The target is DNA polymerase III subunit chi from Oceanospirillales.

Target sequence: MTRVDFYLLPGVQRQDALLFSCRLAEKAYQLGHRVFIHTQDDTQAQQLDDLLWSYRGERFLPHQIRSLTGEGAPIEVGHTEEAGDHHDLLINLADRIPDCFGRFTRVAEIVTNHEDAKRQSRDNYRFYQQRGYPMHTHRIRG

Starting binder sequence: SFEELLRRFRRALREASEAGGTREDYLDIKKDFGRKVFREFRPNWEEYSEILMAEIKKYIEAVR

In silico complex, binder last:
Amino acid sequence: MTRVDFYLLPGVQRQDALLFSCRLAEKAYQLGHRVFIHTQDDTQAQQLDDLLWSYRGERFLPHQIRSLTGEGAPIEVGHTEEAGDHHDLLINLADRIPDCFGRFTRVAEIVTNHEDAKRQSRDNYRFYQQRGYPMHTHRIRG
Amino acid sequence: SFEELLRRFRRALREASEAGGTREDYLDIKKDFGRKVFREFRPNWEEYSEILMAEIKKYIEAVR
């Protein structure tokens, strides 16, 4: 059954959410998990694509922007409804919950300390809660 | 060939270091070459990316 984790970040900047998603994706990748990072739009997907290559982590993070053709990558980034064969971890950076979320073992909702983001996250929280998904909230220190 | 890519990678790192390279300079090099390895040497990317990572860590750690 899909487990839902909300990550409440101390910072208010969109960059904080991007960096946190890189950190979470790296940990999942090191465990052998395949990750889909759902972004707000194509611009954010491109920003994250660049950041994942330059991310100061323990290794290179093999990833690509989600395409309908070609070989998949352990980490895929996109704003579409389709996550291909990925089913381990969904990281949601967008306001909208992608329809494919229920195919994943784990969903991570990334929430900055910006008031608009917090308001939207309460709607998403209610969505999962009303459907009976097991949920946890993590308050991240800066 | 990967040998050519590795030689170019090492040269890029040396030149950045000699120019007083910042952490951002090294991470930009990481980005450029990570893309090349994944795109051009996909069947071997795990092995090859580990070799590149071992080379660049020395430079990133030196600029703390």
């Amino acid at each position: 059954m899909t487990r839902v984790d909300f990550y409440l970040l101390p910072g208010v900047q969109r960059q904080d959410a991007l960096l946190f998603s890189c950190r979470l994706a790296e940990k999942a990748y090191q465990l052998g998990h395949r990750v889909f990072i759902h972004t707000q739009d194509d611009t954010q997907a491109q920003q994250l694509d660049d950041l994942l290559w330059s991310y100061r982590g323990e290794r290179f993070l093999p990833h690509q922007i989600r395409s309908l053709t070609g070989e998949g990558a352990p980490i895929e980034v996109g704003h579409t409804e389709e996550a291909g064969d990925h089913h381990d971890l969904l990281i949601n950076l967008a306001d909208r919950i992608p329809d494919c979320f229920g195919r994943f073992t784990r969903v991570a909702e990334i929430v900055t300390n910006h008031e608009d983001a917090k308001r939207q996250s309460r709607d998403n929280y209610r969505f999962y809660q009303q459907r009976g998904y097991p949920m946890h909230t993590h308050r991240i220190r800066g | 060939s990967f040998e050519e890519l590795l030689r170019r990678f090492r040269r890029a790192l040396r030149e950045a270091s000699e120019a007083g390279g910042t952490r951002e300079d090294y991470l930009d090099i990481k980005k450029d070459f990570g893309r090349k390895v994944f795109r051009e040497f996909r069947p071997n990317w795990e092995e090859y990316s580990e070799i590149l990572m071992a080379e660049i860590k020395k430079y990133i750690e030196a600029v703390r």

All structures and binding effects here, however plausible, are computed predictions and have not been measured.

What Lys30Phe, Arg35Thr and Arg64Asp do together, basically, is sharply reduce predicted binding. In the starting binder, Lys30 on helix 2 hydrogen-bonds to the backbone of the target's Tyr55 and Arg59 and rests against its Phe60. Arg35, on the same helix, forms salt bridges with the target's Asp49 and Asp50, while the terminal Arg64 sits near a like charge, the target's Arg56. The variant has no reliable pose, and the loss cannot be assigned to any one change.

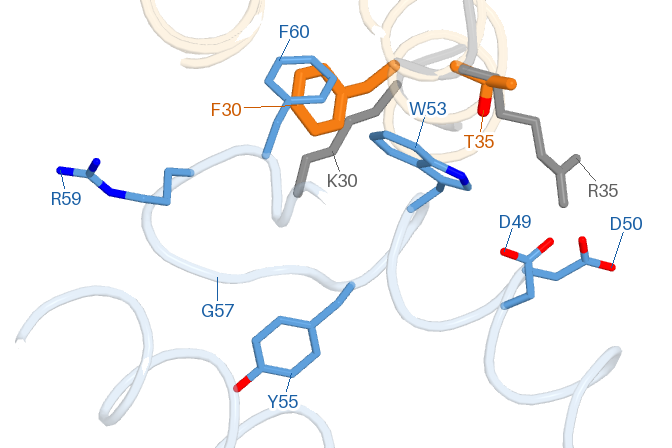
Lys30Phe and Arg35Thr laid onto the earlier pose near the target's Asp49, Asp50, Tyr55, Arg59 and Phe60, with old side chains gray, new ones orange and target residues blue. These views use one predicted model apiece and draw its polar contacts as dashes; only those that persist from model to model count as bonds in the text.

Phe38Tyr, Leu52Ile and Ile60Leu are together expected to weaken the complex. Phe38, on helix 2, lies against the target's Trp53, Pro62 and Ala73, and tyrosine gives up Ala73. On helix 3, Ile52 still meets the target's Phe60, but Leu60 loses steady contact with its Arg56. The binder's Lys30 also drops its bond to the Arg59 backbone. Any of these could contribute.

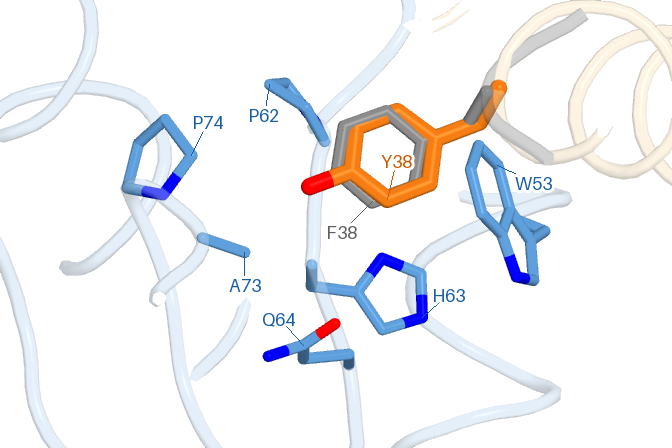
Phe38Tyr beside the target's Trp53, Pro62 and Ala73.

Judged against the current lead, still the starting design, Arg35Phe gives diminished predicted binding. Arginine packs against the target's Trp53 while pairing with its Asp49 and Asp50. Phenylalanine might suit the tryptophan, but it offers the acids no charge, a likely reason the variant finds no convincing pose.

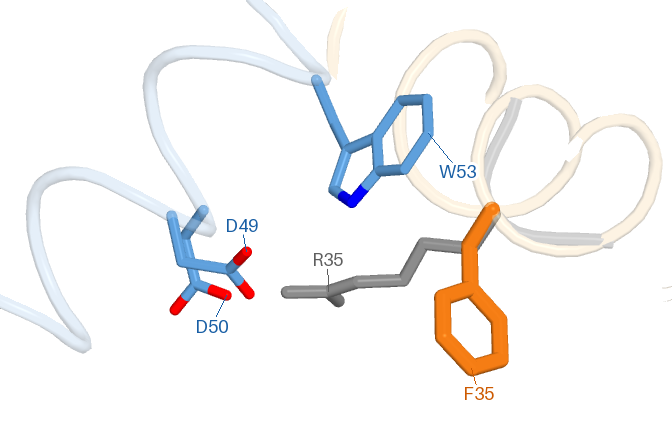
Arg35Phe near the target's Asp49, Asp50 and Trp53.

With Glu46Phe in place, predicted binding falls. This helix 3 glutamate only grazes the target's Tyr29, and the variant cannot be placed with confidence. So faint a contact does not explain the loss.

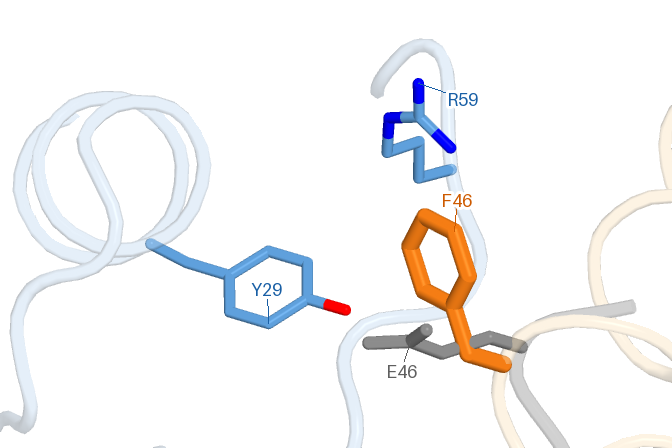
Glu46Phe near the target's Tyr29 and Arg59.

Under Arg35Met, modelled binding is far worse, with no dependable pose. Methionine is long and flexible like arginine, but cannot form salt bridges with the target's Asp49 and Asp50. Taken with the phenylalanine result, this suggests that hydrophobic bulk is no substitute for the positive charge.

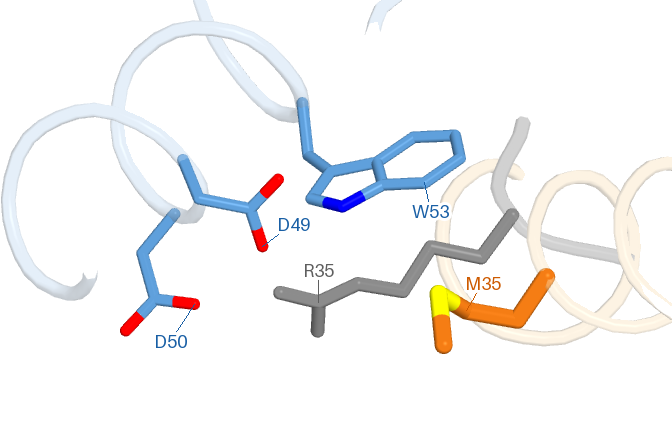
Arg35Met near the target's Asp49, Asp50 and Trp53.

If Lys30Met, Ser49Ile and Ile60Ser were made together, predicted binding would be severely compromised. Methionine lacks the amino group that Lys30 offers the target's backbone. On helix 3, isoleucine adds bulk where Ser49 meets the target's Phe60, and serine removes much of the side chain that lay along its Arg56. No trustworthy pose emerges, and the effects cannot be separated.

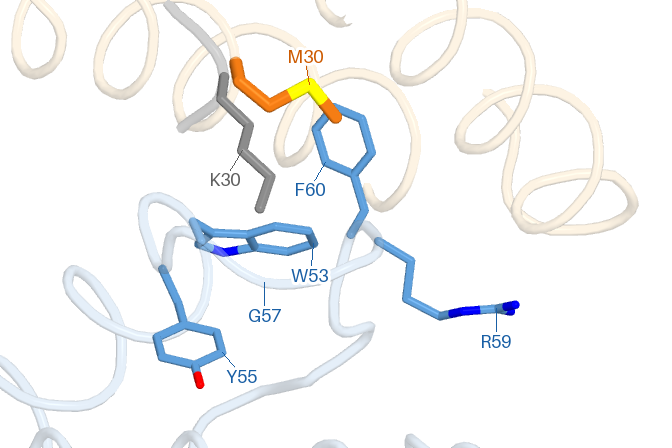
Lys30Met laid onto the earlier pose, near the target's Tyr55, Arg59 and Phe60.

What Glu46Asp does is boost predicted binding, and this variant becomes the current lead. Aspartate keeps the negative charge on a shorter side chain. Like glutamate, it only brushes the target's Tyr29, so the contacts leave the gain unexplained.

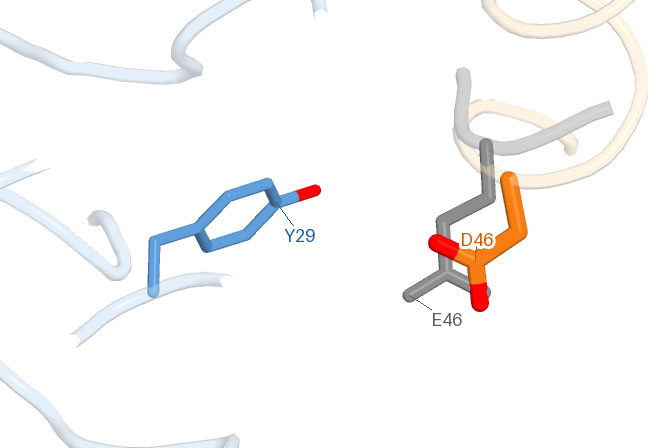
Glu46Asp beside the target's Tyr29.

Note that Lys31Tyr is expected to weaken the complex. Lys31, on helix 2, lies against the target's Asp50, Trp53 and Ser54. Tyrosine keeps those contacts and adds a hydrogen bond to Asp50, and the binder's Arg42 gains one to the target's Gln64. However, the binder's Arg35 loses its salt bridges with Asp49 and Asp50. The new hydrogen bonds seem a poor trade for that charge pairing.

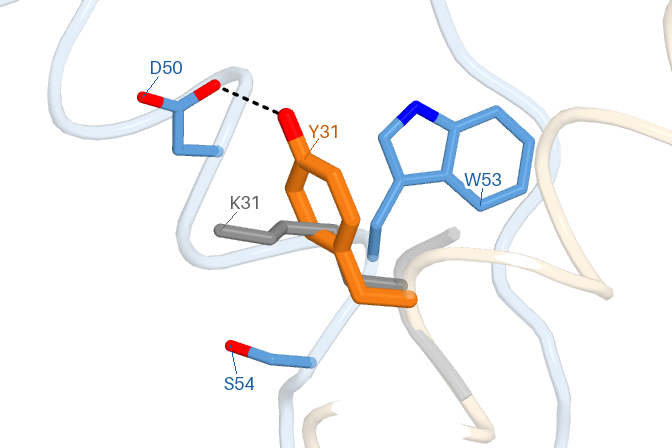
Lys31Tyr against the target's Asp50, Trp53 and Ser54.

Compared with the current lead, Lys30Phe alone gives greatly diminished predicted binding and no credible pose. A ring could in principle pack against the target's Phe60, but it cannot donate hydrogen bonds to the backbone of Tyr55 and Arg59. This change is enough for a large loss without its partners from the first variant.

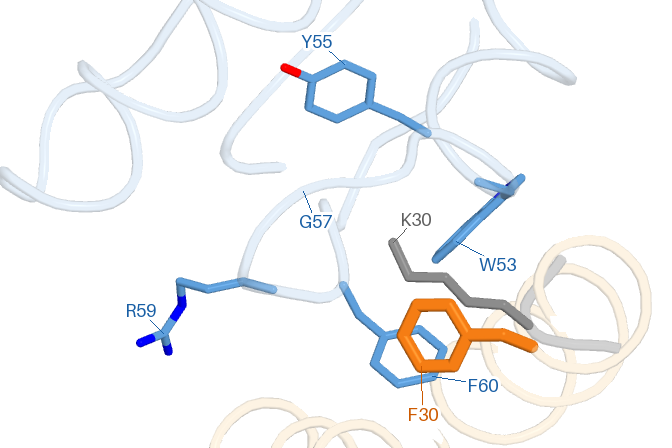
Lys30Phe laid onto the earlier pose, near the target's Tyr55, Arg59 and Phe60.

With Arg23Tyr, Ser49Thr and Met53Ala in place, modelled binding drops. Tyrosine removes a like-charge pairing between helix 2 and the target's Arg56, but also the packing there, and only skims Ser54 and Gly57. On helix 3, Thr49 stays against the target's Phe60, while Ala53 keeps its Glu58 and Phe60 but no longer reaches Arg59.

The binder's Lys30 trades the target's Tyr55 backbone for that of Trp53 and Gly57. Its Leu27 and Lys31 slip off the target's Arg56 and Asp50 respectively, though its Trp45 picks up Leu61. Lost packing may be the cost, but no single change is isolated.

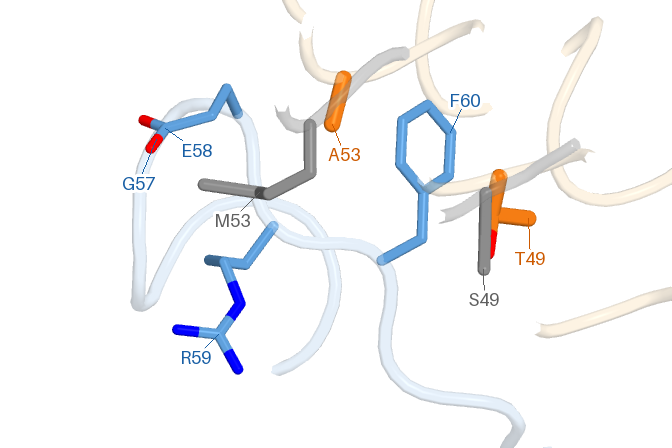
Met53Ala and Ser49Thr beside the target's Glu58, Arg59 and Phe60.

Under Lys30Gly, computed binding is much worse, and the pose becomes uncertain. Glycine removes both the hydrogen bonds to the target's backbone and the packing against its Phe60, and it may also loosen helix 2. Since removing the side chain costs so much, the trouble with phenylalanine was probably more than crowding.

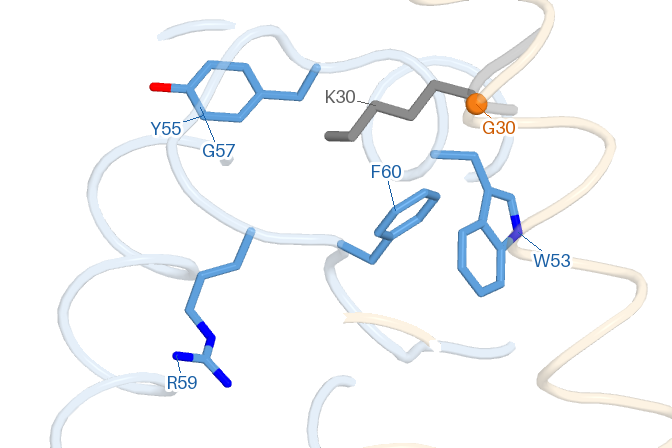
Lys30Gly laid onto the earlier pose, near the target's Tyr55, Arg59 and Phe60.

Were Glu50Leu made, predicted binding would be badly compromised. The binder's Glu50, on helix 3, makes only glancing contact with the target's Arg59, yet the leucine variant has no reliable pose. An acid may help near that arginine, but the contacts do not account for so large a loss.

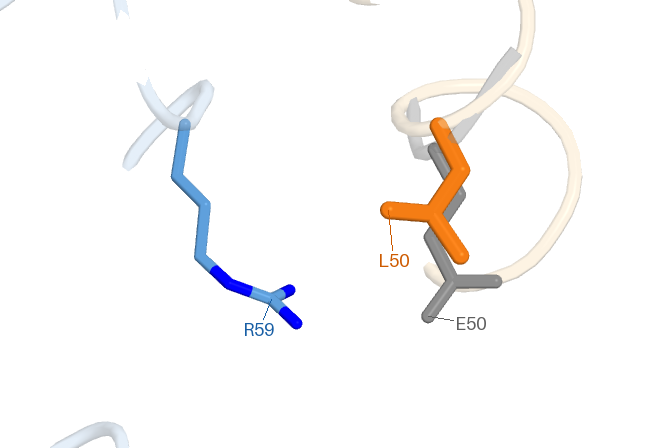
Glu50Leu near the target's Arg59.

The effect of Leu52Val is to reduce predicted binding. Valine still touches the target's Phe60, but the binder's Ser49 no longer does. Its Lys30 also loses the bond to the target's Arg59 backbone, and its Lys57 stops packing against Glu58. Leucine's longer reach may help seat the binder along this loop, and the earlier variant containing Ile52 lost the same Lys30 bond.

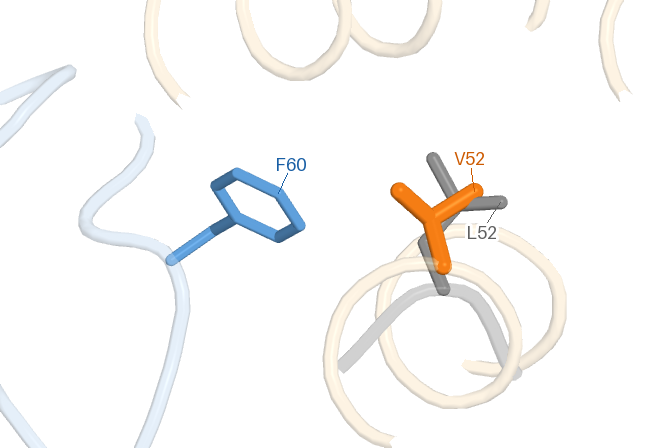
Leu52Val against the target's Phe60.

Trp45Phe is expected to strengthen the complex, and it joins Glu46Asp in the current lead. Trp45, on helix 3, hydrogen-bonds to the target's Tyr29 and packs against its Trp53, Phe60 and Pro62. Phenylalanine keeps that packing, and the binder's Asp46 takes over the bond to Tyr29. The binder's Arg42 also gains hydrogen bonds to the target's Gln64 and the Glu71 backbone. The smaller ring may fill the hydrophobic patch while letting its polar neighbors settle closer.

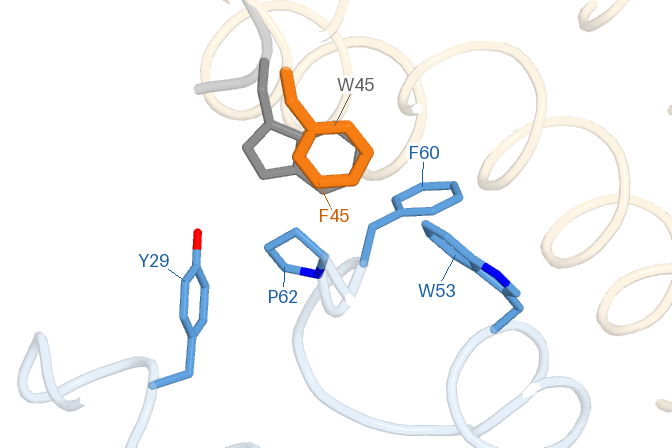
Trp45Phe among the target's Tyr29, Trp53, Phe60 and Pro62.

Judged against the current lead, Lys30Glu confers far weaker predicted binding. Glutamate still meets the target's Phe60 and forms a salt bridge with its Arg56, but the backbone hydrogen bonds vanish. The binder's Arg23 and Leu27 come off Arg56, and its Lys31 leaves the target's Ser54.

There are gains elsewhere: the binder's Lys31 and Glu50 pair with the target's Asp50 and Arg59 respectively, and its Phe45 reaches Leu61. These appear not to compensate. Every replacement tried at position 30 lacks lysine's amino group, which suggests that this loop needs a positively charged hydrogen-bond donor.

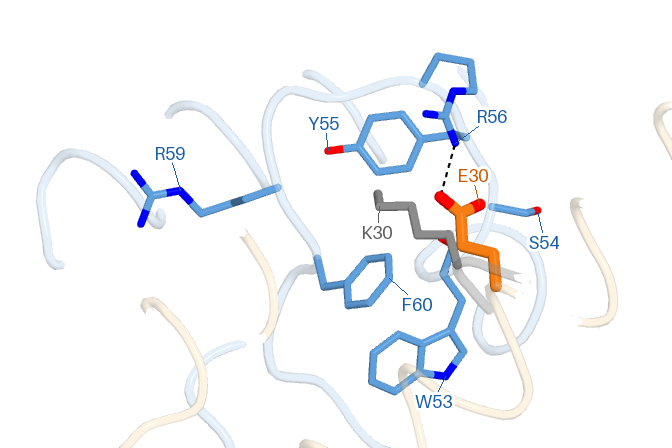
Lys30Glu near the target's Tyr55, Arg56, Arg59 and Phe60.

With Phe38Leu in place, predicted binding falls steeply. Leucine keeps contact with the target's Trp53 but loses Pro62 and Ala73. Although the binder's Phe45 gains the target's Leu61, its Lys31 leaves Ser54 and its Arg42 loses the bond to the Glu71 backbone. The broad, flat ring seems to span a surface that leucine cannot.

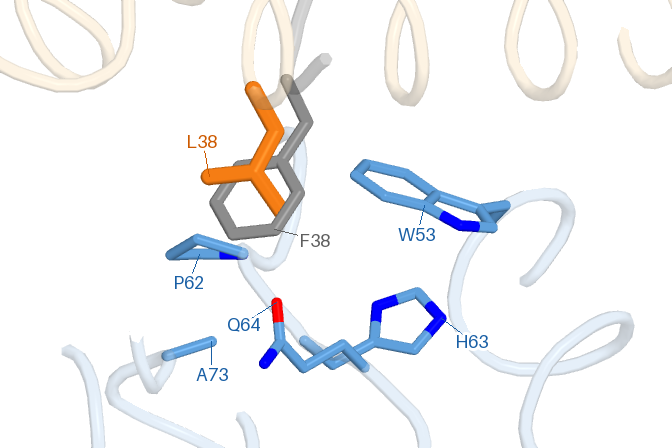
Phe38Leu near the target's Trp53, Pro62 and Ala73.

Under Ser1Gly, Arg8Asp and Ser49Thr, modelled binding is better, and all three pass into the current lead. Neither position 1, at the binder's tip, nor position 8, on helix 1, makes steady contact with the target before or after. Thr49 meets the target's Phe60 as serine did, now with an extra methyl group. The binder's Phe45 gains the target's Leu61, while its Lys31 stops packing against Asp50 and its Arg42 loses the Glu71 backbone bond. The contacts do not clearly explain the gain, and Ser49Thr also appeared in a variant predicted to be weaker, so the credit stays with the group.

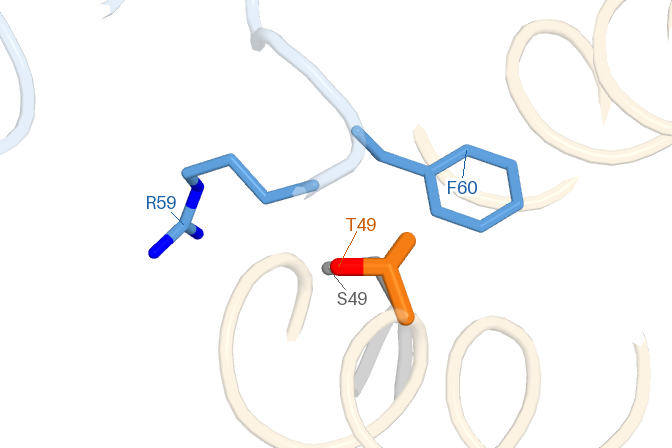
Ser49Thr beside the target's Arg59 and Phe60.

If Phe38Ile were made, predicted binding would be heavily compromised. In the current lead, Phe38 touches the target's Trp53, Pro62, His63 and Ala73, while the isoleucine variant has no convincing pose. As with leucine, hydrophobicity seems insufficient without the ring's shape and reach.

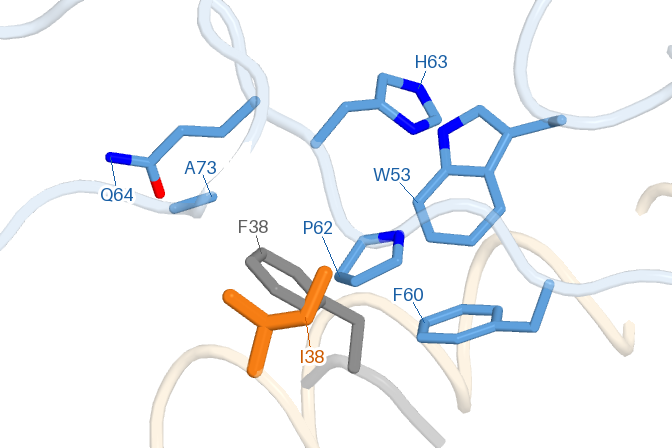
Phe38Ile near the target's Trp53, Pro62, His63 and Ala73.

The best design overall carries Ser1Gly, Arg8Asp, Trp45Phe, Glu46Asp and Ser49Thr. It is predicted to bind far better than the starting design, with a confidently modelled interface.

Final binder sequence: GFEELLRDFRRALREASEAGGTREDYLDIKKDFGRKVFREFRPNFDEYTEILMAEIKKYIEAVR

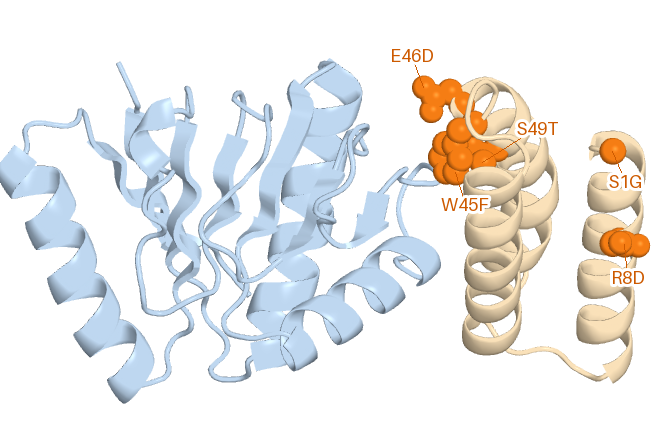
The whole final complex, with the target pale blue, the binder pale orange and side chains that differ from the start shown as orange spheres.

For this target, the predictions favor a binder with an aromatic center and well-placed charges around it. Phenylalanines at binder positions 38 and 45 cover the target's Trp53 and Pro62, with Phe45 extending to Phe60 and Leu61. The binder's Thr49, Leu52 and Met53 complete the packing around the target's Phe60.

Position 30 favors lysine, which in the final model hydrogen-bonds to the backbone of the target's Trp53, Tyr55 and Arg59. Arginine at 35 pairs with the target's Asp49 and Asp50, joined at Asp50 by lysine at 31. A short acid suits position 46, where aspartate ends up bonded to the target's Tyr29 and paired with its Arg59.

The predictions argue against replacing the binder's Lys30 or stripping the charge from Lys31 or Arg35, even when new contacts appear. They also disfavor an aliphatic side chain at 38, a shorter one at 52, and hydrophobic replacements for the acids at 46 and 50, however lightly those acids seem to touch the target.